# Nanobody design against an archaeal universal stress protein

Target, a universal stress protein from Archaea: MKILLGVGGSDHSRRALEETADRVRETGDELTVAIFRSEAVEAPLTDIEADVDEVLETHDVTAEVTRVSGHPGGELVTLADQEGYDRLVIGGGTRSPLGKIQLGSVAEFVVLNAETPVTLIR

Starting nanobody, numbered sequentially along the chain: DVQLVESGGGLVQPGGSLRLSCAYSGSGFIIFRMDWYRQAPGKERELVAGIELGLLASADSTNYADSVKGRFTISRDSAKNTVYLQMNSLKPEDTAVYYCNAKTFGRYRFYDYWGQGTQVTVSS

This is the structural model for those sequences.
């Protein structure tokens, strides 16, 4: 499979990256990591990219890493749908104390707009 | 296409209140953000308040220009397809034409739609 993973620098993004990296190592799927900056995360893109590179190295995974600019949700949807990815993976979405799913703004946008199958890693 | 209709403008004394409404309609689109802008004579149009629409109203995210923080509140009623701007403690410098703006995404492009505007005048 050809997998696109969106990473925005949150703790949920790091968990999603680690889980996806382990899966790709086992399956041999093609992975692209798209790094974006959200208003909720203060870290610059260079720090997020360095964290991505560290995780990929630690898990012994080779992946293309690219930066997206502009609206993160729109750019992820465009990449996934227009570049022929089989799956778009994104971190986010937590259960509230009442058991309801709470999505971040990028995850909500992607779910509402993408034609590519979306996997949400919590 | 998205169609926007503003209402609720008028003449009000300093310290008074108004509530603007923006009814939105149309098909084949998803609105992810609604904004209120204003333009005073001889000035550029400026952002006043914005609301990024979540799946539920409780997940909405709002932002305000510094000049209106604490006085203006943006909100929505999804059942009525309407966004509101509650304007309290109005000042003469709030006098402007107020415009509703909707931001949509479709066909991998972002689009802006504008209403025709409603006049707000704050004067004795």
């Amino acid at each position: 499979m050809k997998i696109l993973l969106g990473v925005g620098g949150s703790d949920h993004s790091r968990r999603a990256l680690e889980e996806t990296a382990d899966r790709v190592r086992e399956t041999g799927d093609e992975l692209t990591v798209a790094i974006f900056r959200s208003e909720a995360v203060e870290a610059p893109l260079t720090d997020i990219e360095a964290d991505v590179d560290e995780v990929l190295e630690t898990h012994d995974v080779t992946a293309e890493v690219t930066r997206v600019s502009g609206h993160p949700g729109g750019e992820l949807v465009t990449l996934a749908d227009q570049e022929g990815y089989d799956r778009l993976v994104i971190g986010g979405g937590t259960r509230s104390p009442l058991g309801k799913i709470q999505l971040g703004s990028v995850a909500e946008f992607v779910v509402l707009n993408a034609e590519t199958p979306v996997t949400l890693i919590r | 296409d998205v169609q926007l209709v503003e209402s609720g403008g008028g003449l009000v004394q300093p310290g008074g209140s108004l509530r603007l409404s923006c009814a939105y309609s149309g098909s084949g689109f998803i609105i992810f953000r609604m904004d209120w802008y204003r333009q005073a004579p001889g000035k550029e149009r400026e952002l006043v308040a914005g609301i990024e629409l979540g799946l539920l109203a409780s997940a909405d995210s709002t932002n305000y220009a510094d000049s209106v923080k604490g006085r203006f509140t943006i909100s929505r009623d999804s059942a009525k397809n309407t966004v509101y701007l509650q304007m309290n403690s109005l000042k003469p410098e709030d006098t402007a034409v107020y415009y509703c703006n909707a931001k949509t995404f479709g066909r991998y492009r972002f689009y802006d739609y504008w209403g025709q505007g409603t006049q707000v005048t704050v004067s004795s």

All structures and binding outcomes here were predicted by computer, not measured.

## CDR3 and the target's helices

In round 1, the binder with F105V was predicted to bind more weakly than the baseline, which at this point was the starting design. F105 in CDR3 had rested against the target's G74, V77, F109 and N113, all in helices. With valine, the complex could not be modelled reliably. A glycine such as G74 leaves room for a ring to lie close to a helix, and a short, branched valine probably could not fill that space.

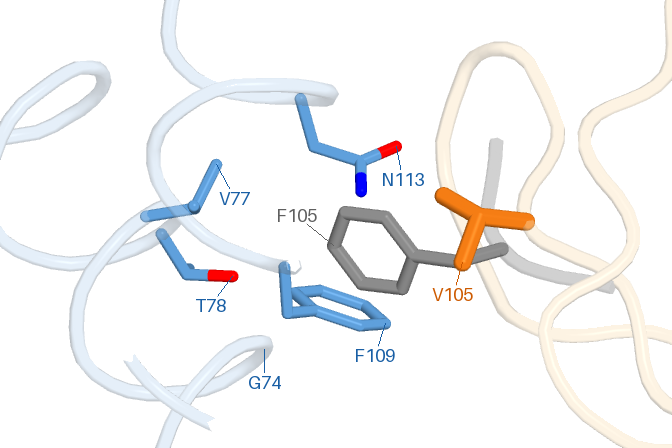
F105V laid onto the earlier design's pose, with the old side chain gray, the new one orange and target residues G74, V77, T78, F109 and N113 blue. Each close-up shows one of several predicted models, with close polar atoms joined by dashes; only those that persist from model to model count as bonds in the text.

Round 2 tried F110W, and predicted binding went down. The binder's F110, also in CDR3, had touched the target's H71, G74 and F109, whereas the tryptophan variant had no dependable pose. The replacement kept an aromatic side chain, so the larger double ring may simply have been a poor fit.

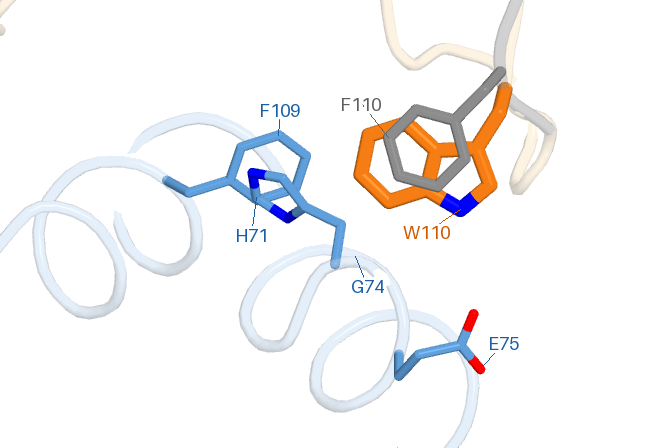
F110W with target residues H71, G74, E75 and F109.

With Y108H in round 3, predicted affinity decreased relative to the baseline. The binder's Y108 had lain along the target's V77, T78, D81 and Q82 and hydrogen-bonded to D81. Histidine also offers a ring that can form hydrogen bonds, but this variant's placement was too uncertain to show what it did with them.

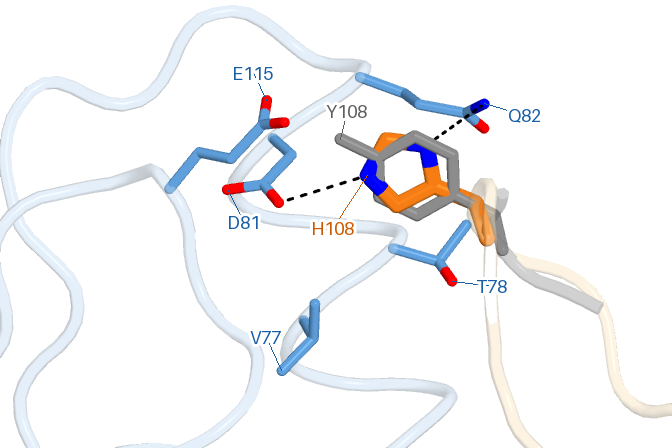
Y108H with target residues V77, T78, D81, Q82 and E115.

Relative to the baseline, F105Y in round 4 made the nanobody a poorer predicted binder. The phenylalanine's fit against the target's G74, V77, F109 and N113 gave way to an unreliable pose. Tyrosine adds only a hydroxyl, which suggests that this spot had little room, or no polar partner, at the tip of the ring.

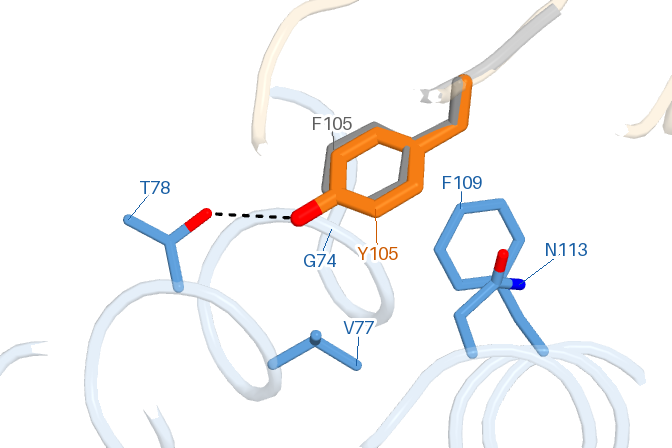
F105Y with target residues G74, V77, T78, F109 and N113.

## CDR1 and CDR3 around the target's F109

The takeaway for I30H in round 5 was that predicted binding improved. I30 in CDR1 had only grazed the target's L112 and N113. Histidine settled against both, reached the target's F109 and formed a hydrogen bond to N113. A flat ring with polar nitrogens plausibly suited a patch where nonpolar side chains sit beside an amide. This variant became the baseline.

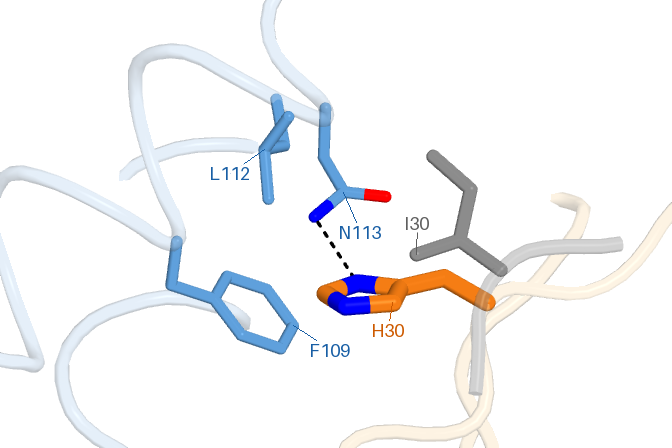
I30H with target residues F109, L112 and N113.

In round 6, F105S greatly weakened predicted affinity for the target. Serine removed the ring that had covered the target's G74, V77, F109 and N113, and no trustworthy pose emerged. Being both small and polar, it was probably ill suited to this largely nonpolar patch.

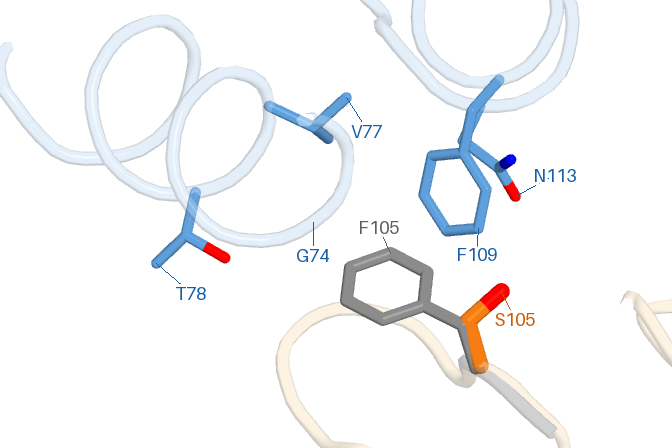
F105S laid onto the earlier design's pose, with target residues G74, V77, T78, F109 and N113.

## CDR2 beside the target's E108

The binder with G54R, in round 7, was predicted to bind far more strongly than the baseline. G54 in CDR2 had made only marginal contact with the target's E108. Arginine formed a salt bridge with E108, lay against it and the target's S105, and hydrogen-bonded to the backbone of the loop residues L103 and G104. Its long reach and positively charged tip, rich in hydrogen-bond donors, seemed well matched to an acid sitting next to accessible backbone.

The neighbors shifted too. The binder's L56 gained packing against the target's L103 and E108 and a backbone hydrogen bond to E108, while the binder's L55 stopped packing against E108. Some of the benefit may therefore have come from the loop settling differently. G54R was carried forward.

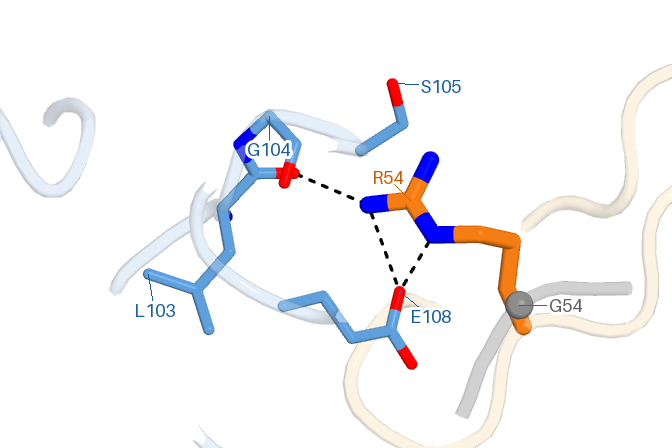
G54R with target residues L103, G104, S105 and E108.

Round 8 tried L55Y, and predicted binding went up. Like the leucine before it, this CDR2 tyrosine touched the target's L112 and made a backbone hydrogen bond to E108, so its own contacts did not explain the gain. The new feature was a hydrogen bond from the binder's S58 to the backbone of the target's L103, which hinted at an indirect effect on the loop. The baseline now carried I30H, G54R and L55Y.

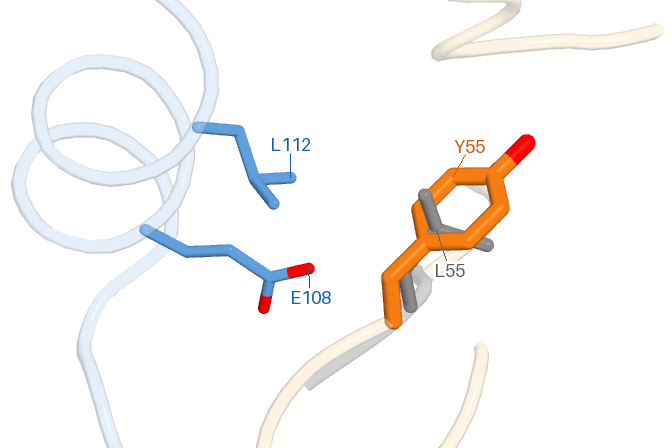
L55Y with target residues E108 and L112.

## Aromatic positions in CDR3 and CDR1

With F110S in round 9, predicted affinity fell far below the baseline. In that baseline, the binder's F110 sat against the target's H71 and G74. Serine made no lasting contact, and over in CDR2, L56 lost its hold on the target's V111. Taken with the tryptophan result, this suggested a site that needed a ring of about phenylalanine's size.

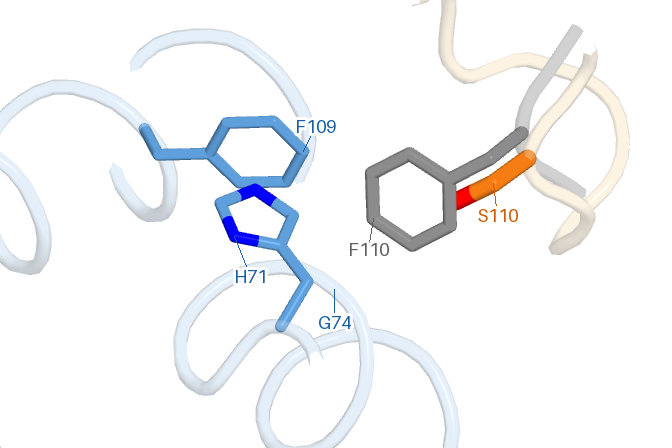
F110S with target residues H71, G74 and F109.

Relative to the baseline, Y108G in round 10 made a poorer predicted binder. The tyrosine's packing along the target's V77, T78, D81 and Q82 disappeared, as did its hydrogen bond to D81, leaving a backbone hydrogen bond to T78. The binder's L56 also lost its packing against the target's L103 and V111 and its backbone hydrogen bond to E108. Removing a CDR3 side chain thus appeared to disturb how the nanobody sat as a whole.

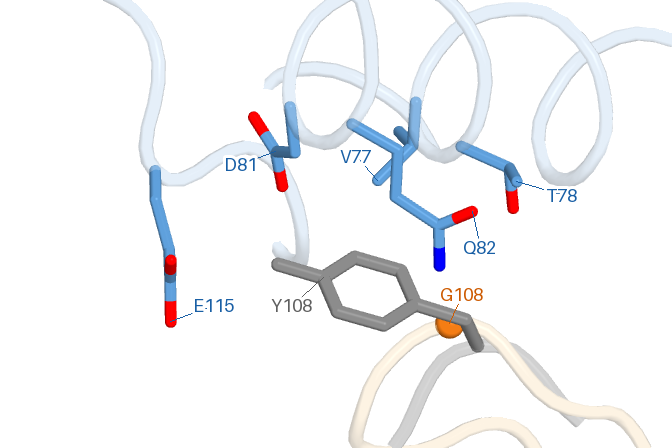
Y108G with target residues V77, T78, D81, Q82 and E115.

For F29Y in round 11, the takeaway was that predicted binding held about steady. Neither phenylalanine nor tyrosine at this CDR1 position stayed in contact with the target, so the added hydroxyl presumably had nothing there to gain or disturb. The baseline kept F29.

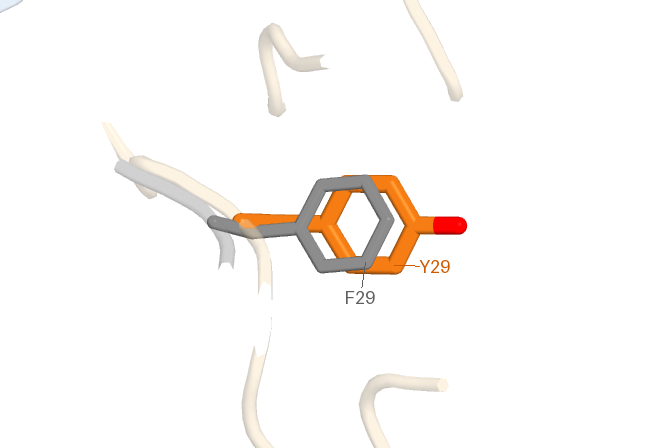
F29Y, with no target residue close enough to be drawn.

## CDR2 and CDR3 at the target's polar and nonpolar patches

In round 12, R54V sharply weakened predicted affinity. Valine still touched the target's E108, but the salt bridge, the contact with S105 and the hydrogen bonds to the L103 and G104 backbone were gone. Merely touching the glutamate was apparently no substitute for arginine's polar interactions.

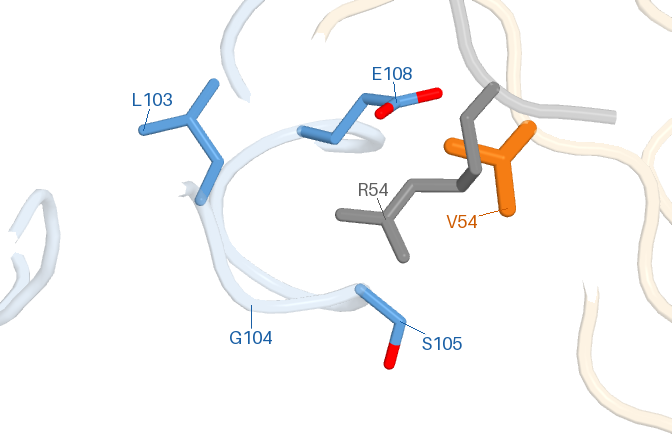
R54V with target residues L103, G104, S105 and E108.

The binder with F105L, in round 13, was predicted to bind far more weakly than the baseline. Leucine is nonpolar and fairly large, yet the packing against the target's G74, V77, F109 and N113 again gave way to an uncertain pose. Since valine, tyrosine and serine had also fared worse, the likeliest reading was that the site favored the particular flat, unsubstituted shape of phenylalanine.

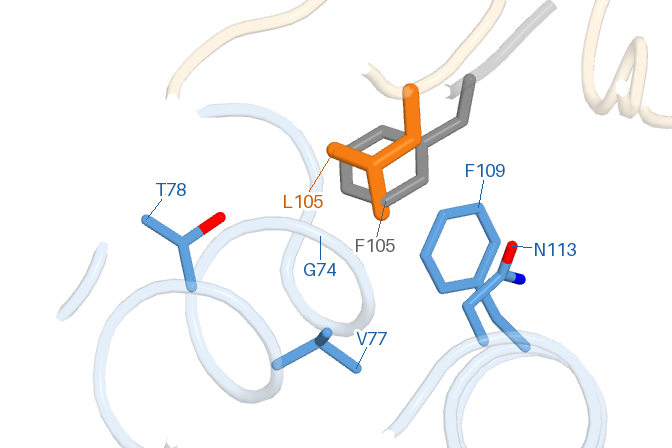
F105L with target residues G74, V77, T78, F109 and N113.

Round 14 tried R54N, and predicted binding went down. Like valine, asparagine kept only the packing against the target's E108, without arginine's salt bridge or its bonds to the L103 and G104 backbone. It can donate hydrogen bonds but is uncharged, and was probably too short here. The loss was smaller than with valine, perhaps because a polar group is easier to accommodate beside an acid.

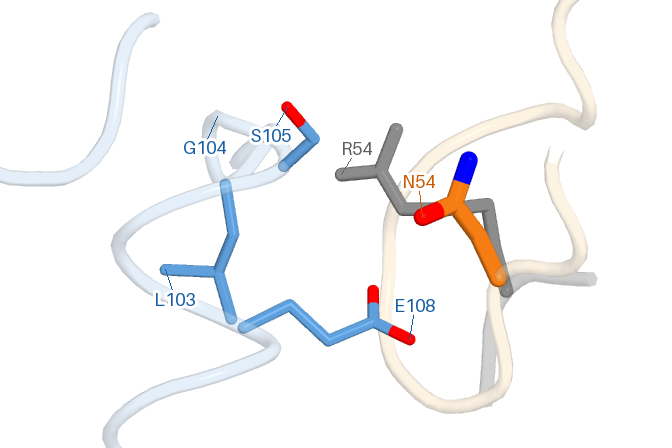
R54N with target residues L103, G104, S105 and E108.

With E52R in round 15, predicted affinity dropped far below the baseline. The binder's E52 in CDR2 had sat close to the target's E39, a loop residue of like charge. Reversing the charge could in principle have turned repulsion into attraction, but the variant had no reliable pose, and the contacts did not explain why. Arginine may have crowded the loop or repelled the binder's nearby R54.

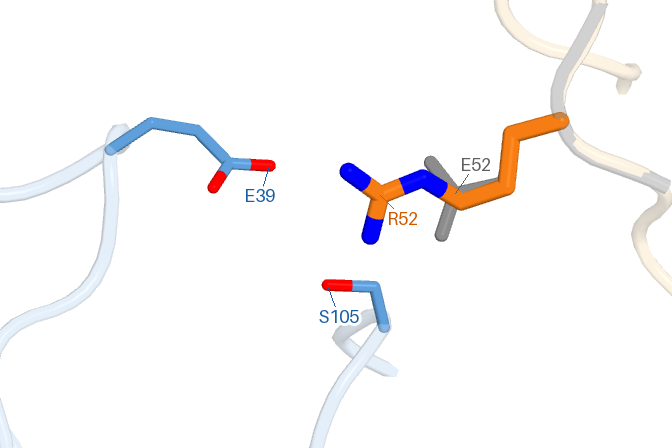
E52R laid onto the earlier design's pose, with target residues E39 and S105.

Relative to the baseline, R54D in round 16 made a far poorer predicted binder. Arginine's salt bridge, packing and hydrogen bonds were replaced by a negative charge close to the target's E108. The binder's L56 also came away from the target's L103 and V111, and S58 lost its hydrogen bond to the L103 backbone. Repulsion between the acids plausibly loosened this stretch of CDR2.

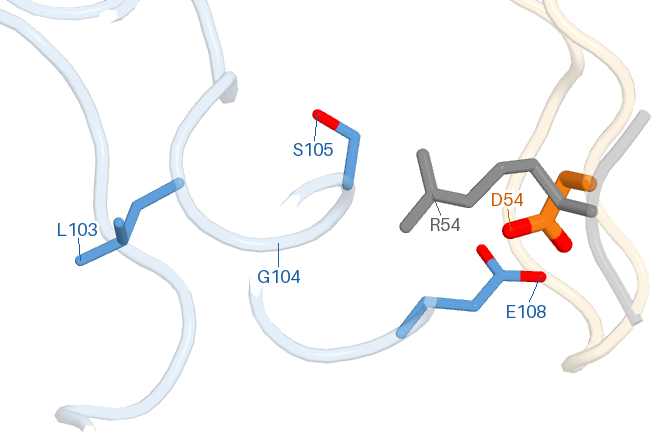
R54D with target residues L103, G104, S105 and E108.

The takeaway for L56M in round 17 was that predicted binding stayed about level. Methionine reproduced the leucine's packing against the target's L103, E108, V111 and L112, along with its backbone hydrogen bond to E108. This mostly nonpolar patch seemed to accept either side chain, given their similar bulk. L56 stayed in the baseline.

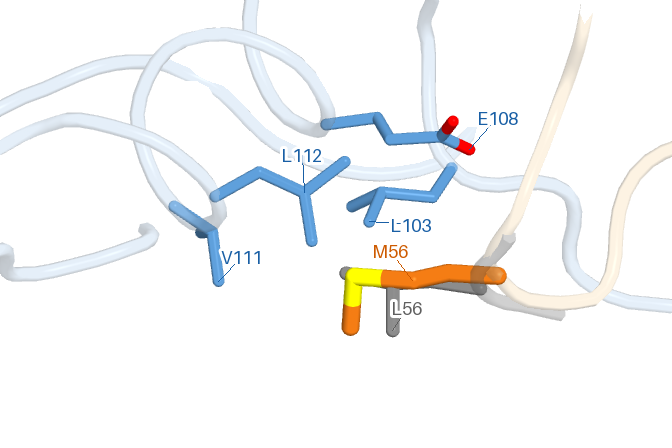
L56M with target residues L103, E108, V111 and L112.

In round 18, Y108H was tried on the current baseline and left predicted affinity essentially as it was. Histidine lay along the target's V77, T78, D81 and Q82 as tyrosine had, kept the hydrogen bond to D81 and added another to Q82. That extra bond brought no clear gain, and Y108 was retained.

The same replacement had fared worse in round 3, before I30H, G54R and L55Y were present. Those changes may have steadied the complex enough to tolerate it, a reminder that a replacement's effect can depend on the rest of the binder.

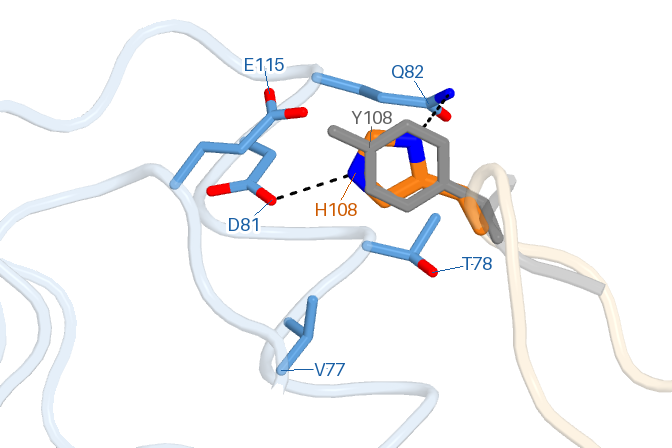
Y108H with target residues V77, T78, D81, Q82 and E115.

## The resulting complex

The best design overall combined I30H, G54R and L55Y. It was predicted to bind far better than the starting nanobody, and its interface was modelled with confidence.

Its sequence: DVQLVESGGGLVQPGGSLRLSCAYSGSGFHIFRMDWYRQAPGKERELVAGIELRYLASADSTNYADSVKGRFTISRDSAKNTVYLQMNSLKPEDTAVYYCNAKTFGRYRFYDYWGQGTQVTVSS

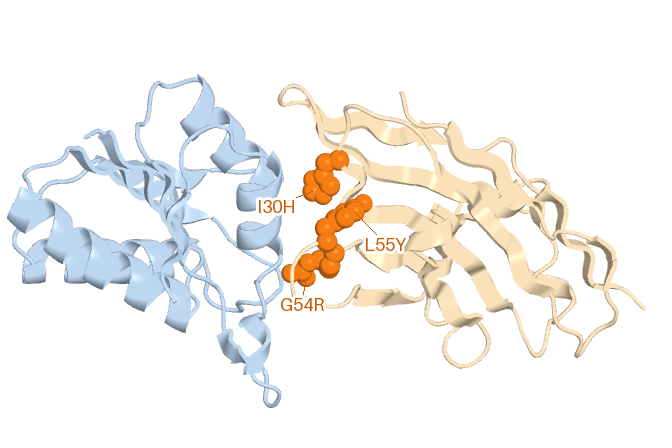
The whole final complex, with the target pale blue, the binder pale orange and the side chains that differ from the start as orange spheres.

## What this target wants from a binder

The predictions favored aromatic rings against the helical surface around the target's G74 and F109. Phenylalanine was preferred at binder positions 105 and 110, and the binder's F32, which was never varied, also touched the target's H71 and F109. At binder position 108, a ring able to hydrogen-bond to the target's D81 was favored: tyrosine, or histidine once the other replacements were in place. Histidine at binder position 30 suited the mixed patch formed by the target's F109, L112 and N113.

In CDR2, the predictions favored arginine at position 54, whose length and positive charge let it engage both the target's E108 and the backbone of L103 and G104. Tyrosine was preferred to leucine at 55, and either leucine or methionine served at 56 against the target's L103, V111 and L112.

The predictions argued against shrinking or enlarging the binder's F105 and F110, stripping the side chain from its position 108, and putting a short or acidic residue at 54. They also disfavored arginine at binder position 52, despite the target's nearby E39.